Student: The target is a short chain dehydrogenase from Sphingobacteriaceae, possibly just one domain of it: MNLKNKTILITGGASGIGLEAAKQFLTLGNKVIITGRNLLKLEEAKKAYPELTIIQSDAANPQDAIALFQKVEYLGRIDILYNNVGVMSGPLNLGVASAKHFEAAENEININYLGVIQLNNLFIEMLNV

The starting design is a 63-residue minibinder: PPLTEKERKRRIREGISALLSALQAGASYEETERVAESYRDVSPEALAFLYQIRNTYHALKAQ

Predicted complex (target, then binder):
Amino acid sequence: MNLKNKTILITGGASGIGLEAAKQFLTLGNKVIITGRNLLKLEEAKKAYPELTIIQSDAANPQDAIALFQKVEYLGRIDILYNNVGVMSGPLNLGVASAKHFEAAENEININYLGVIQLNNLFIEMLNV
Amino acid sequence: PPLTEKERKRRIREGISALLSALQAGASYEETERVAESYRDVSPEALAFLYQIRNTYHALKAQ
């Protein structure tokens, strides 16, 4: 099976492996939507690859996931979702717990796990068709 | 030693292209796992994304 004629959503697609994948999916004949929280990087990606659809969205914000789904639903549908957003907090501070370390861990969990779960739950019905 | 930025971008490009070519040719889960694993030196995030591509292809093929 050749991956073509699909609409593909890539979170964190404005740089790195997400952007490279977006480029190759476009070359294969797909529609590609990329998201990220940095609007300037999204606009740079669209300038380089004008066929991209860009949507600003912060993976740490649950309301942004709902808004993203609503925007995608309004535009039509997607066939594939790639969750490509993640952060690593700094090194473990062994032996010391602090409010800053808890906040960093909470943000990492919100982005890496809860955000991914929420997006999967929102898009599950759309992706099952 | 760590890859330079230019080397990392090249390896990512090669990894996605190699995986997509293998999947298009009908490669098994095992064969595509070996392809993805050969790019482990890039980063854990890159490897995870390559696995998502593999899983998506097989899920779509099963439909």

Where do they meet?

Tutor: The site includes a target helix bearing Ile17, Glu20, Ala21, Gln24, Phe25 and Leu28, a strand running from Ile80 to Asn83, and the N-terminal residues Met1 to Leu3. The binder's helix 1 lies mainly against that helix, while its helix 3 reaches the strand and the N-terminus. All structures and outcomes here are computed predictions, with no experimental check.

Student: Each step mutates the baseline, the best design so far. Tell me whether R13K with Q52N affects binding.

Tutor: It seems to: predicted binding weakens. In helix 1, Lys13 does what arginine does, packing against the target's Glu20 and making a backbone-mediated hydrogen bond with its Gln24. In helix 3, Asn52 still touches the target's Tyr82 but loses glutamine's hydrogen bond to the Asn83 backbone. The shorter amide may not reach, though this step doesn't separate the mutations. The starting design remains the baseline.

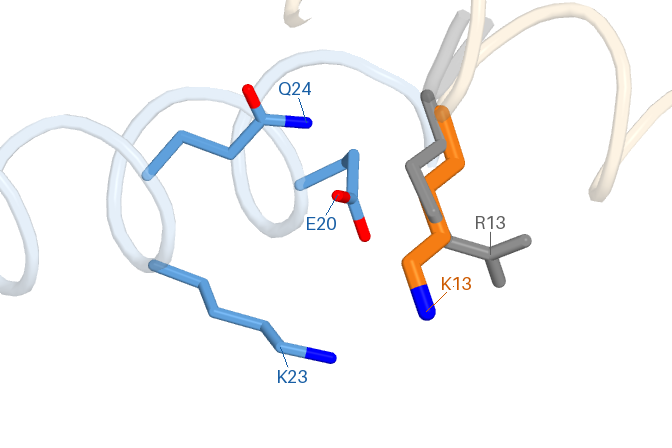
R13K near the target's Glu20, Lys23 and Gln24, with the old side chain in gray, the new one in orange and target residues in blue. In every panel, a dashed line is a polar contact in that particular model; the discussion ignores those that don't recur across predictions.

Student: Assess whether R13K with K61E damages binding.

Tutor: It doesn't; modelled binding improves, and both mutations enter the baseline. Lys13 again preserves arginine's contacts. Near the end of helix 3, Glu61 settles against the target's Met1, which lysine only grazes. That may help, but neither mutation is tested alone. Since both steps share R13K, Q52N becomes the likelier cause of the earlier loss.

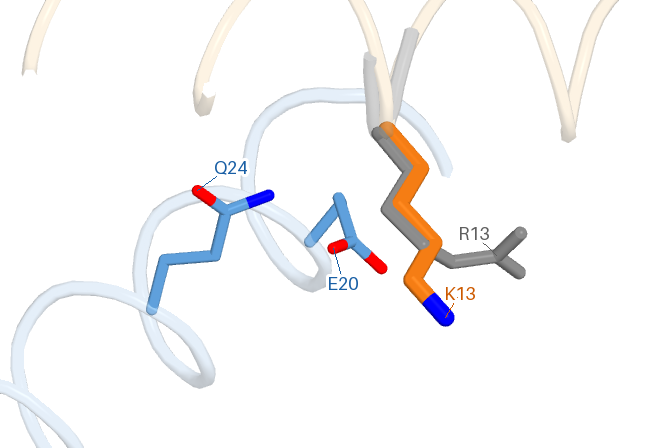
R13K beside the target's Glu20 and Gln24.

Student: Does the Q24M variant bind more tightly than the baseline?

Tutor: Yes, it is predicted to, so Met24 is carried forward. In the baseline, the binder's Gln24, late in helix 1, only skims the target's N-terminus and Leu28. Methionine packs against Asn2 and Leu28, although the binder's Tyr57 loses its packing on the target's Leu3. A flexible, nonpolar side chain probably suits this largely greasy corner better than an amide.

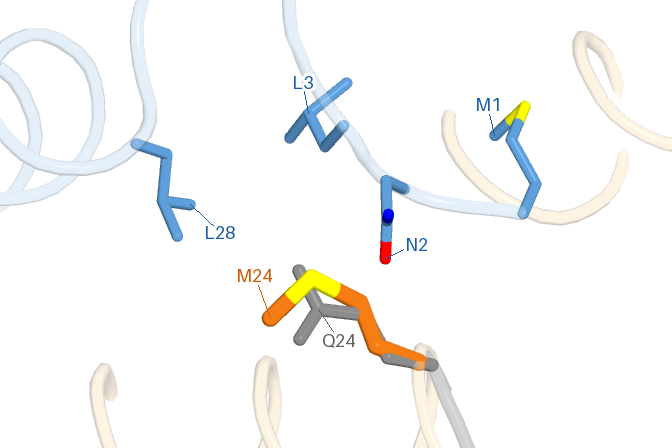
Q24M with the target's Met1, Asn2, Leu3 and Leu28.

Student: Are K6A and A46L tolerated together without loss of affinity?

Tutor: Yes, and computed affinity even improves; both are kept. The binder's position 6 has no steady target contact either way. In helix 3, Ala46 hardly reaches the target's Ile17, whereas leucine packs against it, and the binder's Ile16 gives up its own contact there. Better hydrophobic cover for Ile17 is a plausible reason, though K6A could contribute indirectly.

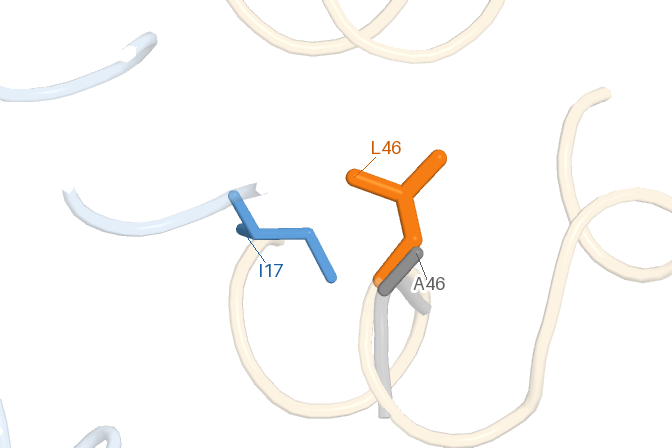
A46L next to the target's Ile17.

Student: Does the binder bind better with I12T?

Tutor: No, the prediction is about the same, so Ile12 stays. In helix 1, isoleucine touches the target's Ile17 and Glu20, while the smaller threonine retains only Ile17. This particular contact with Glu20 appears dispensable.

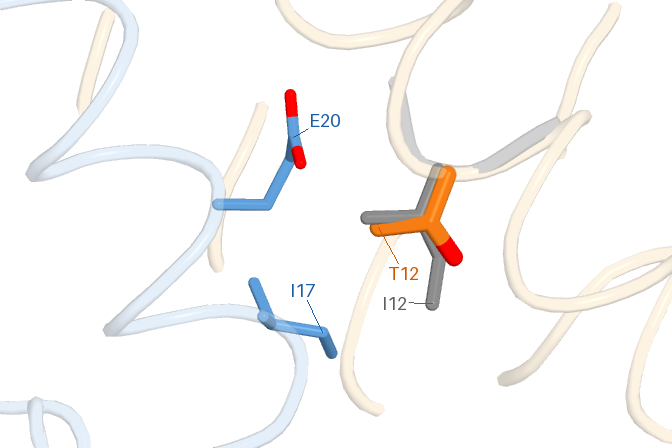
I12T with the target's Ile17 and Glu20.

Student: Tell me whether T32V with E37M affects binding.

Tutor: It doesn't appear to in the predictions, and neither is adopted. Both lie in the binder's helix 2, without steady target contact before or after, so the added hydrophobic surface has nothing on the target to cover.

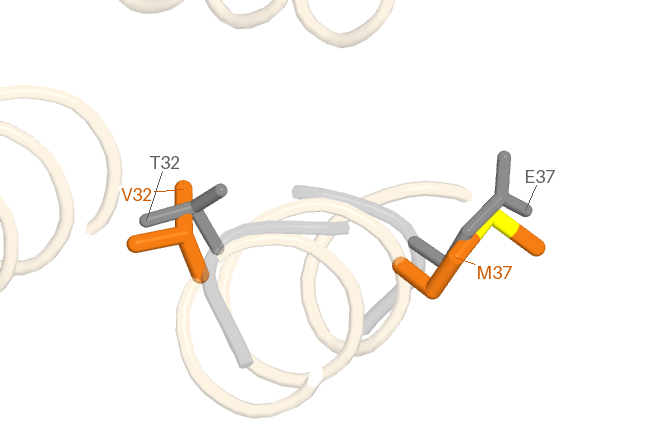
T32V and E37M, with no target residue close enough to be drawn.

Student: Assess whether Q63L damages binding.

Tutor: It doesn't; predicted binding is stable. Gln63, the binder's last residue, hydrogen-bonds to the backbone of the target's Leu127. Leucine cannot make that side-chain bond and rests against Val129 instead. The exchange may be even, or this tail may matter little. The baseline keeps glutamine.

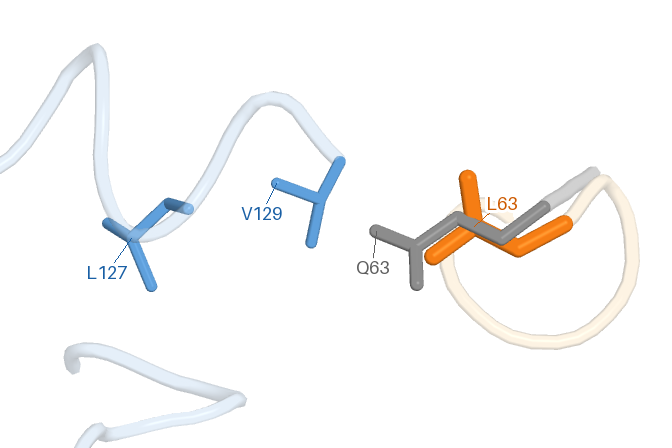
Q63L near the target's Leu127 and Val129.

Student: Does the L20F variant bind more tightly than the baseline?

Tutor: No; modelled binding is much weaker, and Leu20 stays. From helix 1, leucine packs on the target's Phe25. Phenylalanine also reaches the target's Gln24 and Leu28, and the binder's Tyr57 regains Leu3. But along helix 1, Ile12 loses the target's Glu20, Lys13 its hydrogen bond with Gln24, and Ile16 its contact with Ala21. The bulky ring seems to wedge the helix out of position.

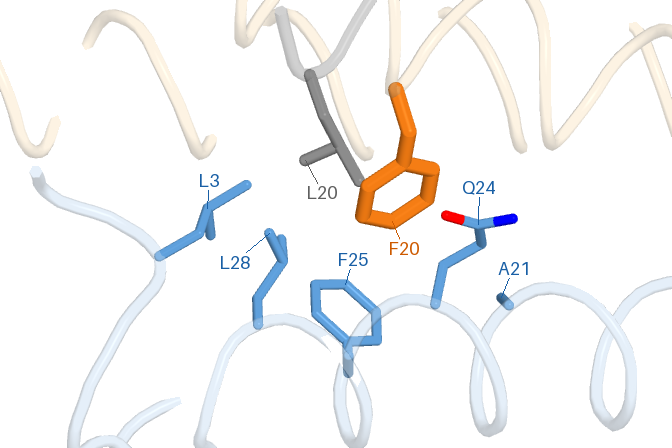
L20F among the target's Leu3, Ala21, Gln24, Phe25 and Leu28.

Student: Are L20M and F49L tolerated together without loss of affinity?

Tutor: No, predicted affinity drops, and the pair is set aside. Met20 keeps the target's Phe25 and adds its Gln24. In helix 3, Phe49 spans the target's Ile17, Ala21, Tyr82 and Asn84, while leucine holds only Ile17 and Tyr82. The target's Leu3 also trades the binder's Met24 for Tyr57. An underfilled pocket around position 49 is a reasonable suspect, but Met20 may share the blame.

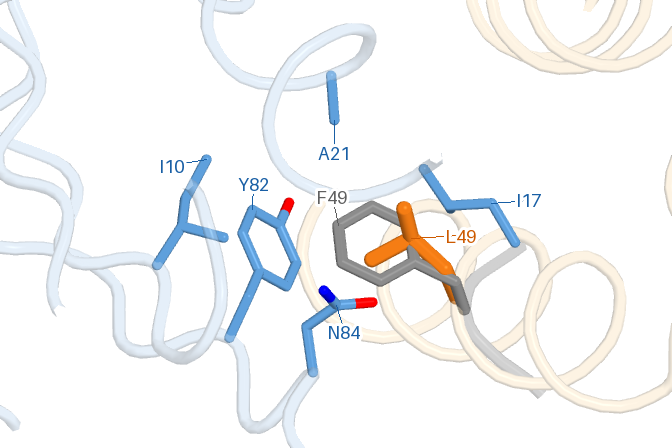
F49L with the target's Ile10, Ile17, Ala21, Tyr82 and Asn84.

Student: Does the binder bind better with F49L and L60Q?

Tutor: No, it is predicted to bind worse, so neither is kept. Leu49 again misses the target's Ala21 and Asn84. Further along helix 3, Leu60 bridges the target's Met1 and Ile80, but polar glutamine retains only Met1. The binder's Met24 also slips off Asn2 and Leu3, while Tyr57 picks up Leu3. A repeated loss with F49L strengthens the case for the ring without isolating it.

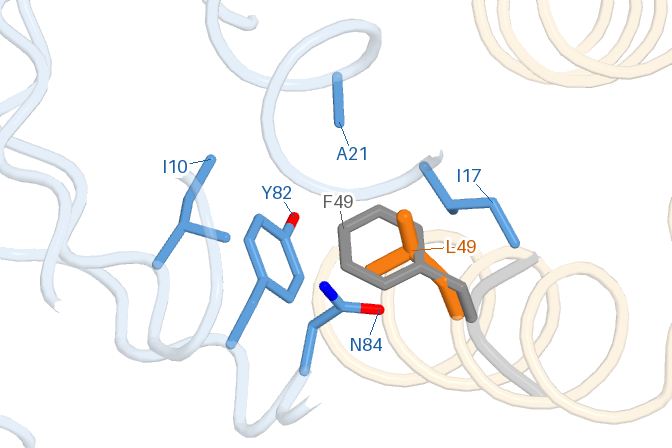
F49L facing the target's Ile10, Ile17, Ala21, Tyr82 and Asn84.

Student: Tell me whether K9E with A27K affects binding.

Tutor: Apparently not; the computed result is about level, and the baseline stands. Position 9 is in the binder's helix 1 and position 27 in the following loop. Neither engages the target steadily in either form, which probably explains why their charges make little difference.

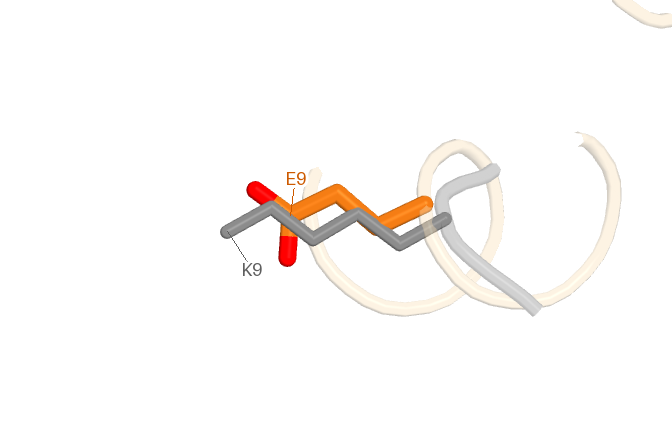
K9E, with no target residue near enough to show.

Student: Assess whether Q52I with L60W damages binding.

Tutor: It does; predicted binding suffers badly, and both are dropped. Ile52 still touches the target's Tyr82 but has no polar group for the Asn83 backbone. Trp60 keeps the target's Met1 and swaps Ile80 for Lys6. The binder's Phe49 also loses Tyr82, and its Thr56 loses Ile80. A missing hydrogen bond, an oversized ring or both could be loosening helix 3 from the strand.

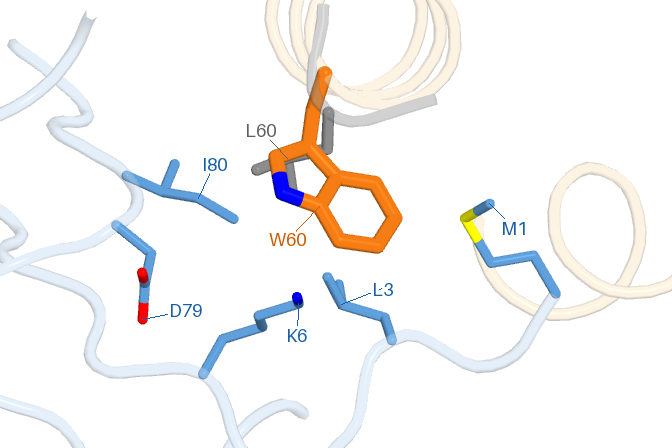
L60W with the target's Met1, Leu3, Lys6, Asp79 and Ile80.

Student: Does the variant with K13N and I16Q bind more tightly than the baseline?

Tutor: No; binding is predicted to be far weaker, and the baseline holds. There, Lys13 engages the target's Glu20 and Gln24, and Ile16 packs against Glu20, Ala21 and Gln24. The variant cannot be placed on the target with confidence, so its contacts are unknown. Shortening position 13 and putting an amide at a nonpolar packing position might each undermine helix 1.

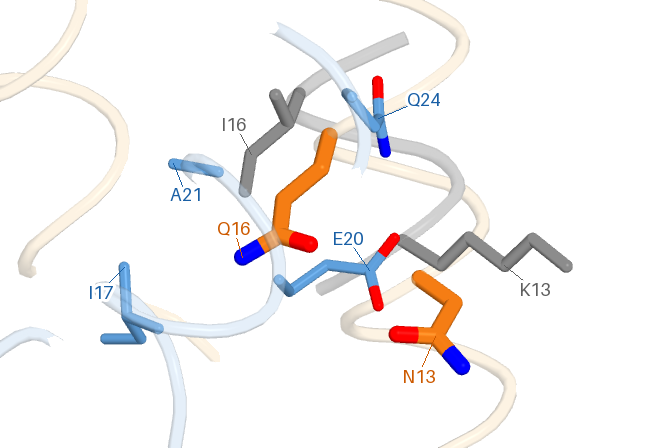
I16Q and K13N laid onto the earlier design's pose, with the target's Ile17, Glu20, Ala21 and Gln24.

Student: Is T56L tolerated without loss of affinity?

Tutor: No, modelled affinity falls sharply, so Thr56 stays. From helix 3, threonine packs on the target's Ile80 and Tyr82 and hydrogen-bonds to Tyr82. Leucine keeps only Ile80, and the binder's Gln52 loses its bond to the Asn83 backbone too. This single mutation suggests that a small side chain with a hydroxyl fits the strand much better than a larger, purely nonpolar one.

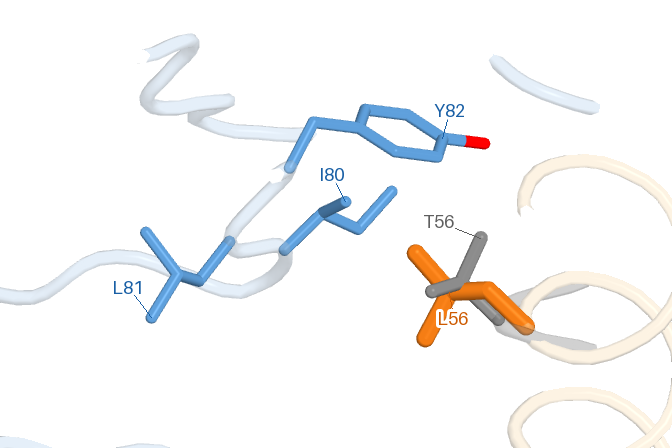
T56L against the target's Ile80, Leu81 and Tyr82.

Student: Does the binder bind better with I16L and M24I?

Tutor: No, about the same in the predictions, and neither is adopted. Leu16 keeps the target's Glu20 and Ala21 but loses its Gln24. Ile24 keeps Leu3, gives up Asn2 and Leu28, and forms a backbone-to-backbone hydrogen bond with Met1. The binder's Leu23 bonds to Met1 likewise, and its Leu20 gains Leu3 and Leu28, while Tyr57 loses its bond to Met1 and Leu60 its packing there. The target's N-terminus seems to rearrange, with gains offsetting losses.

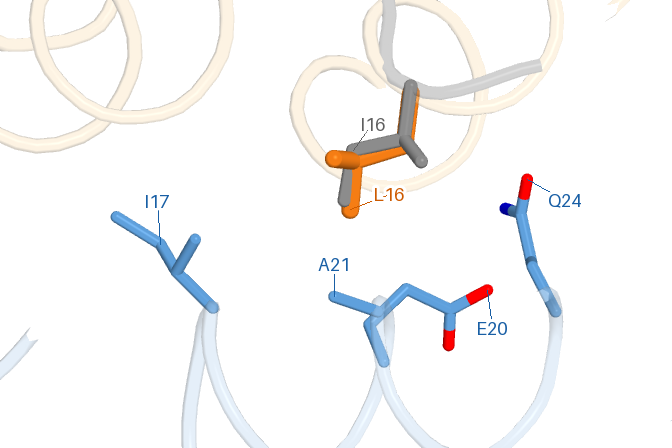
I16L with the target's Ile17, Glu20, Ala21 and Gln24.

Student: Tell me whether L20I with I53M affects binding.

Tutor: It doesn't appear to; the predicted result is level and the baseline is unchanged. Ile20 keeps the target's Phe25 and adds Leu28. In helix 3, Met53 keeps isoleucine's contact with the target's Tyr82 and adds Phe25. These nonpolar side chains seem to fit, but the contacts don't explain why the extra packing brings no gain.

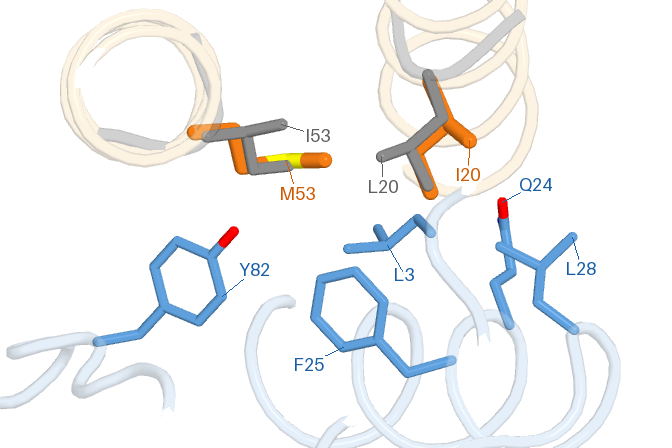
L20I and I53M with the target's Leu3, Gln24, Phe25, Leu28 and Tyr82.

Student: Assess whether K13Y with F49V damages binding.

Tutor: It does, severely, according to the predictions, and neither is kept. Tyr13 preserves lysine's contacts and adds packing on the target's Gln24. Val49 reaches only the target's Ile17, abandoning Ala21, Tyr82 and Asn84. The binder's Gln52 loses its bond to Asn83, and smaller shifts occur around the target's Leu3 and Leu28. Every variant that shrinks Phe49 fares worse, which points to lost packing, though each carries another mutation.

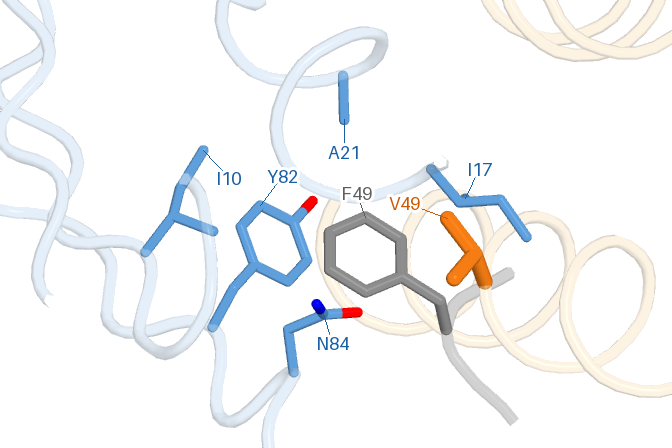
F49V with the target's Ile10, Ile17, Ala21, Tyr82 and Asn84.

Student: Does the variant with I12E and L46K bind more tightly than the baseline?

Tutor: No; computed binding is much weaker, and both are discarded. Both new side chains still touch the target's Ile17, but Glu12 loses contact with its Glu20. The binder's Ile16 and Leu50 gain Ile17, and its Ser17 gains a hydrogen bond to the target's Gln24, while Met24 and Tyr57 lose contacts at the N-terminus. Thr12 gives up Glu20 harmlessly, so charge is the likelier problem: charged groups crowd hydrophobic Ile17, and Glu12 may repel Glu20.

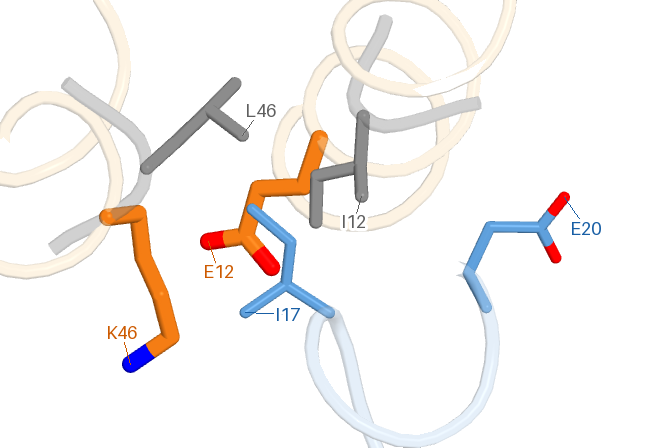
I12E and L46K with the target's Ile17 and Glu20.

Student: That is the last step. Which design comes out best?

Tutor: The baseline carrying K6A, R13K, Q24M, A46L and K61E. It is predicted to bind far better than the start, with a confidently modelled interface: PPLTEAERKRRIKEGISALLSALMAGASYEETERVAESYRDVSPELLAFLYQIRNTYHALEAQ

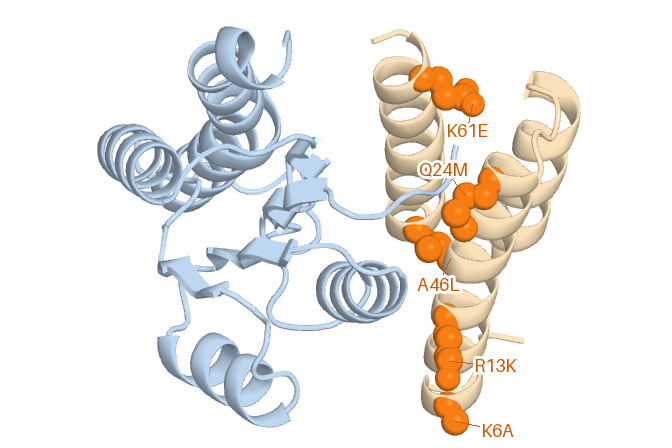
The whole final complex, with the target in pale blue, the binder in pale orange and the side chains that differ from the start as orange spheres.

Student: What does this target want from a binder?

Tutor: The predictions favor snug nonpolar packing along the target's helix. On the binder, that means leucine at 46 and an uncharged residue at 12 beside Ile17, isoleucine or leucine at 16 over Ala21, and a leucine-sized side chain at 20 against Phe25. Methionine at 24 suits the corner by Leu28, and phenylalanine at 49 spans helix and strand.

Along the target's strand, they favor the binder's Gln52 and Thr56 for hydrogen bonds to the Asn83 backbone and Tyr82, with a medium nonpolar residue at 53 and Leu60 covering Ile80. Lys13 and Glu61 are favored as a pair. Many of these preferences come from paired mutations, so they are less certain than those at 20, 24 and 56.

The predictions argue against bulky rings at 20 or 60, leucine at 56, shrinking Phe49, losing the reach of Gln52, polar replacements at 16 or 60, and charges around the target's Ile17. Extra contacts seem to help only when the existing packing and hydrogen bonds largely stay in place.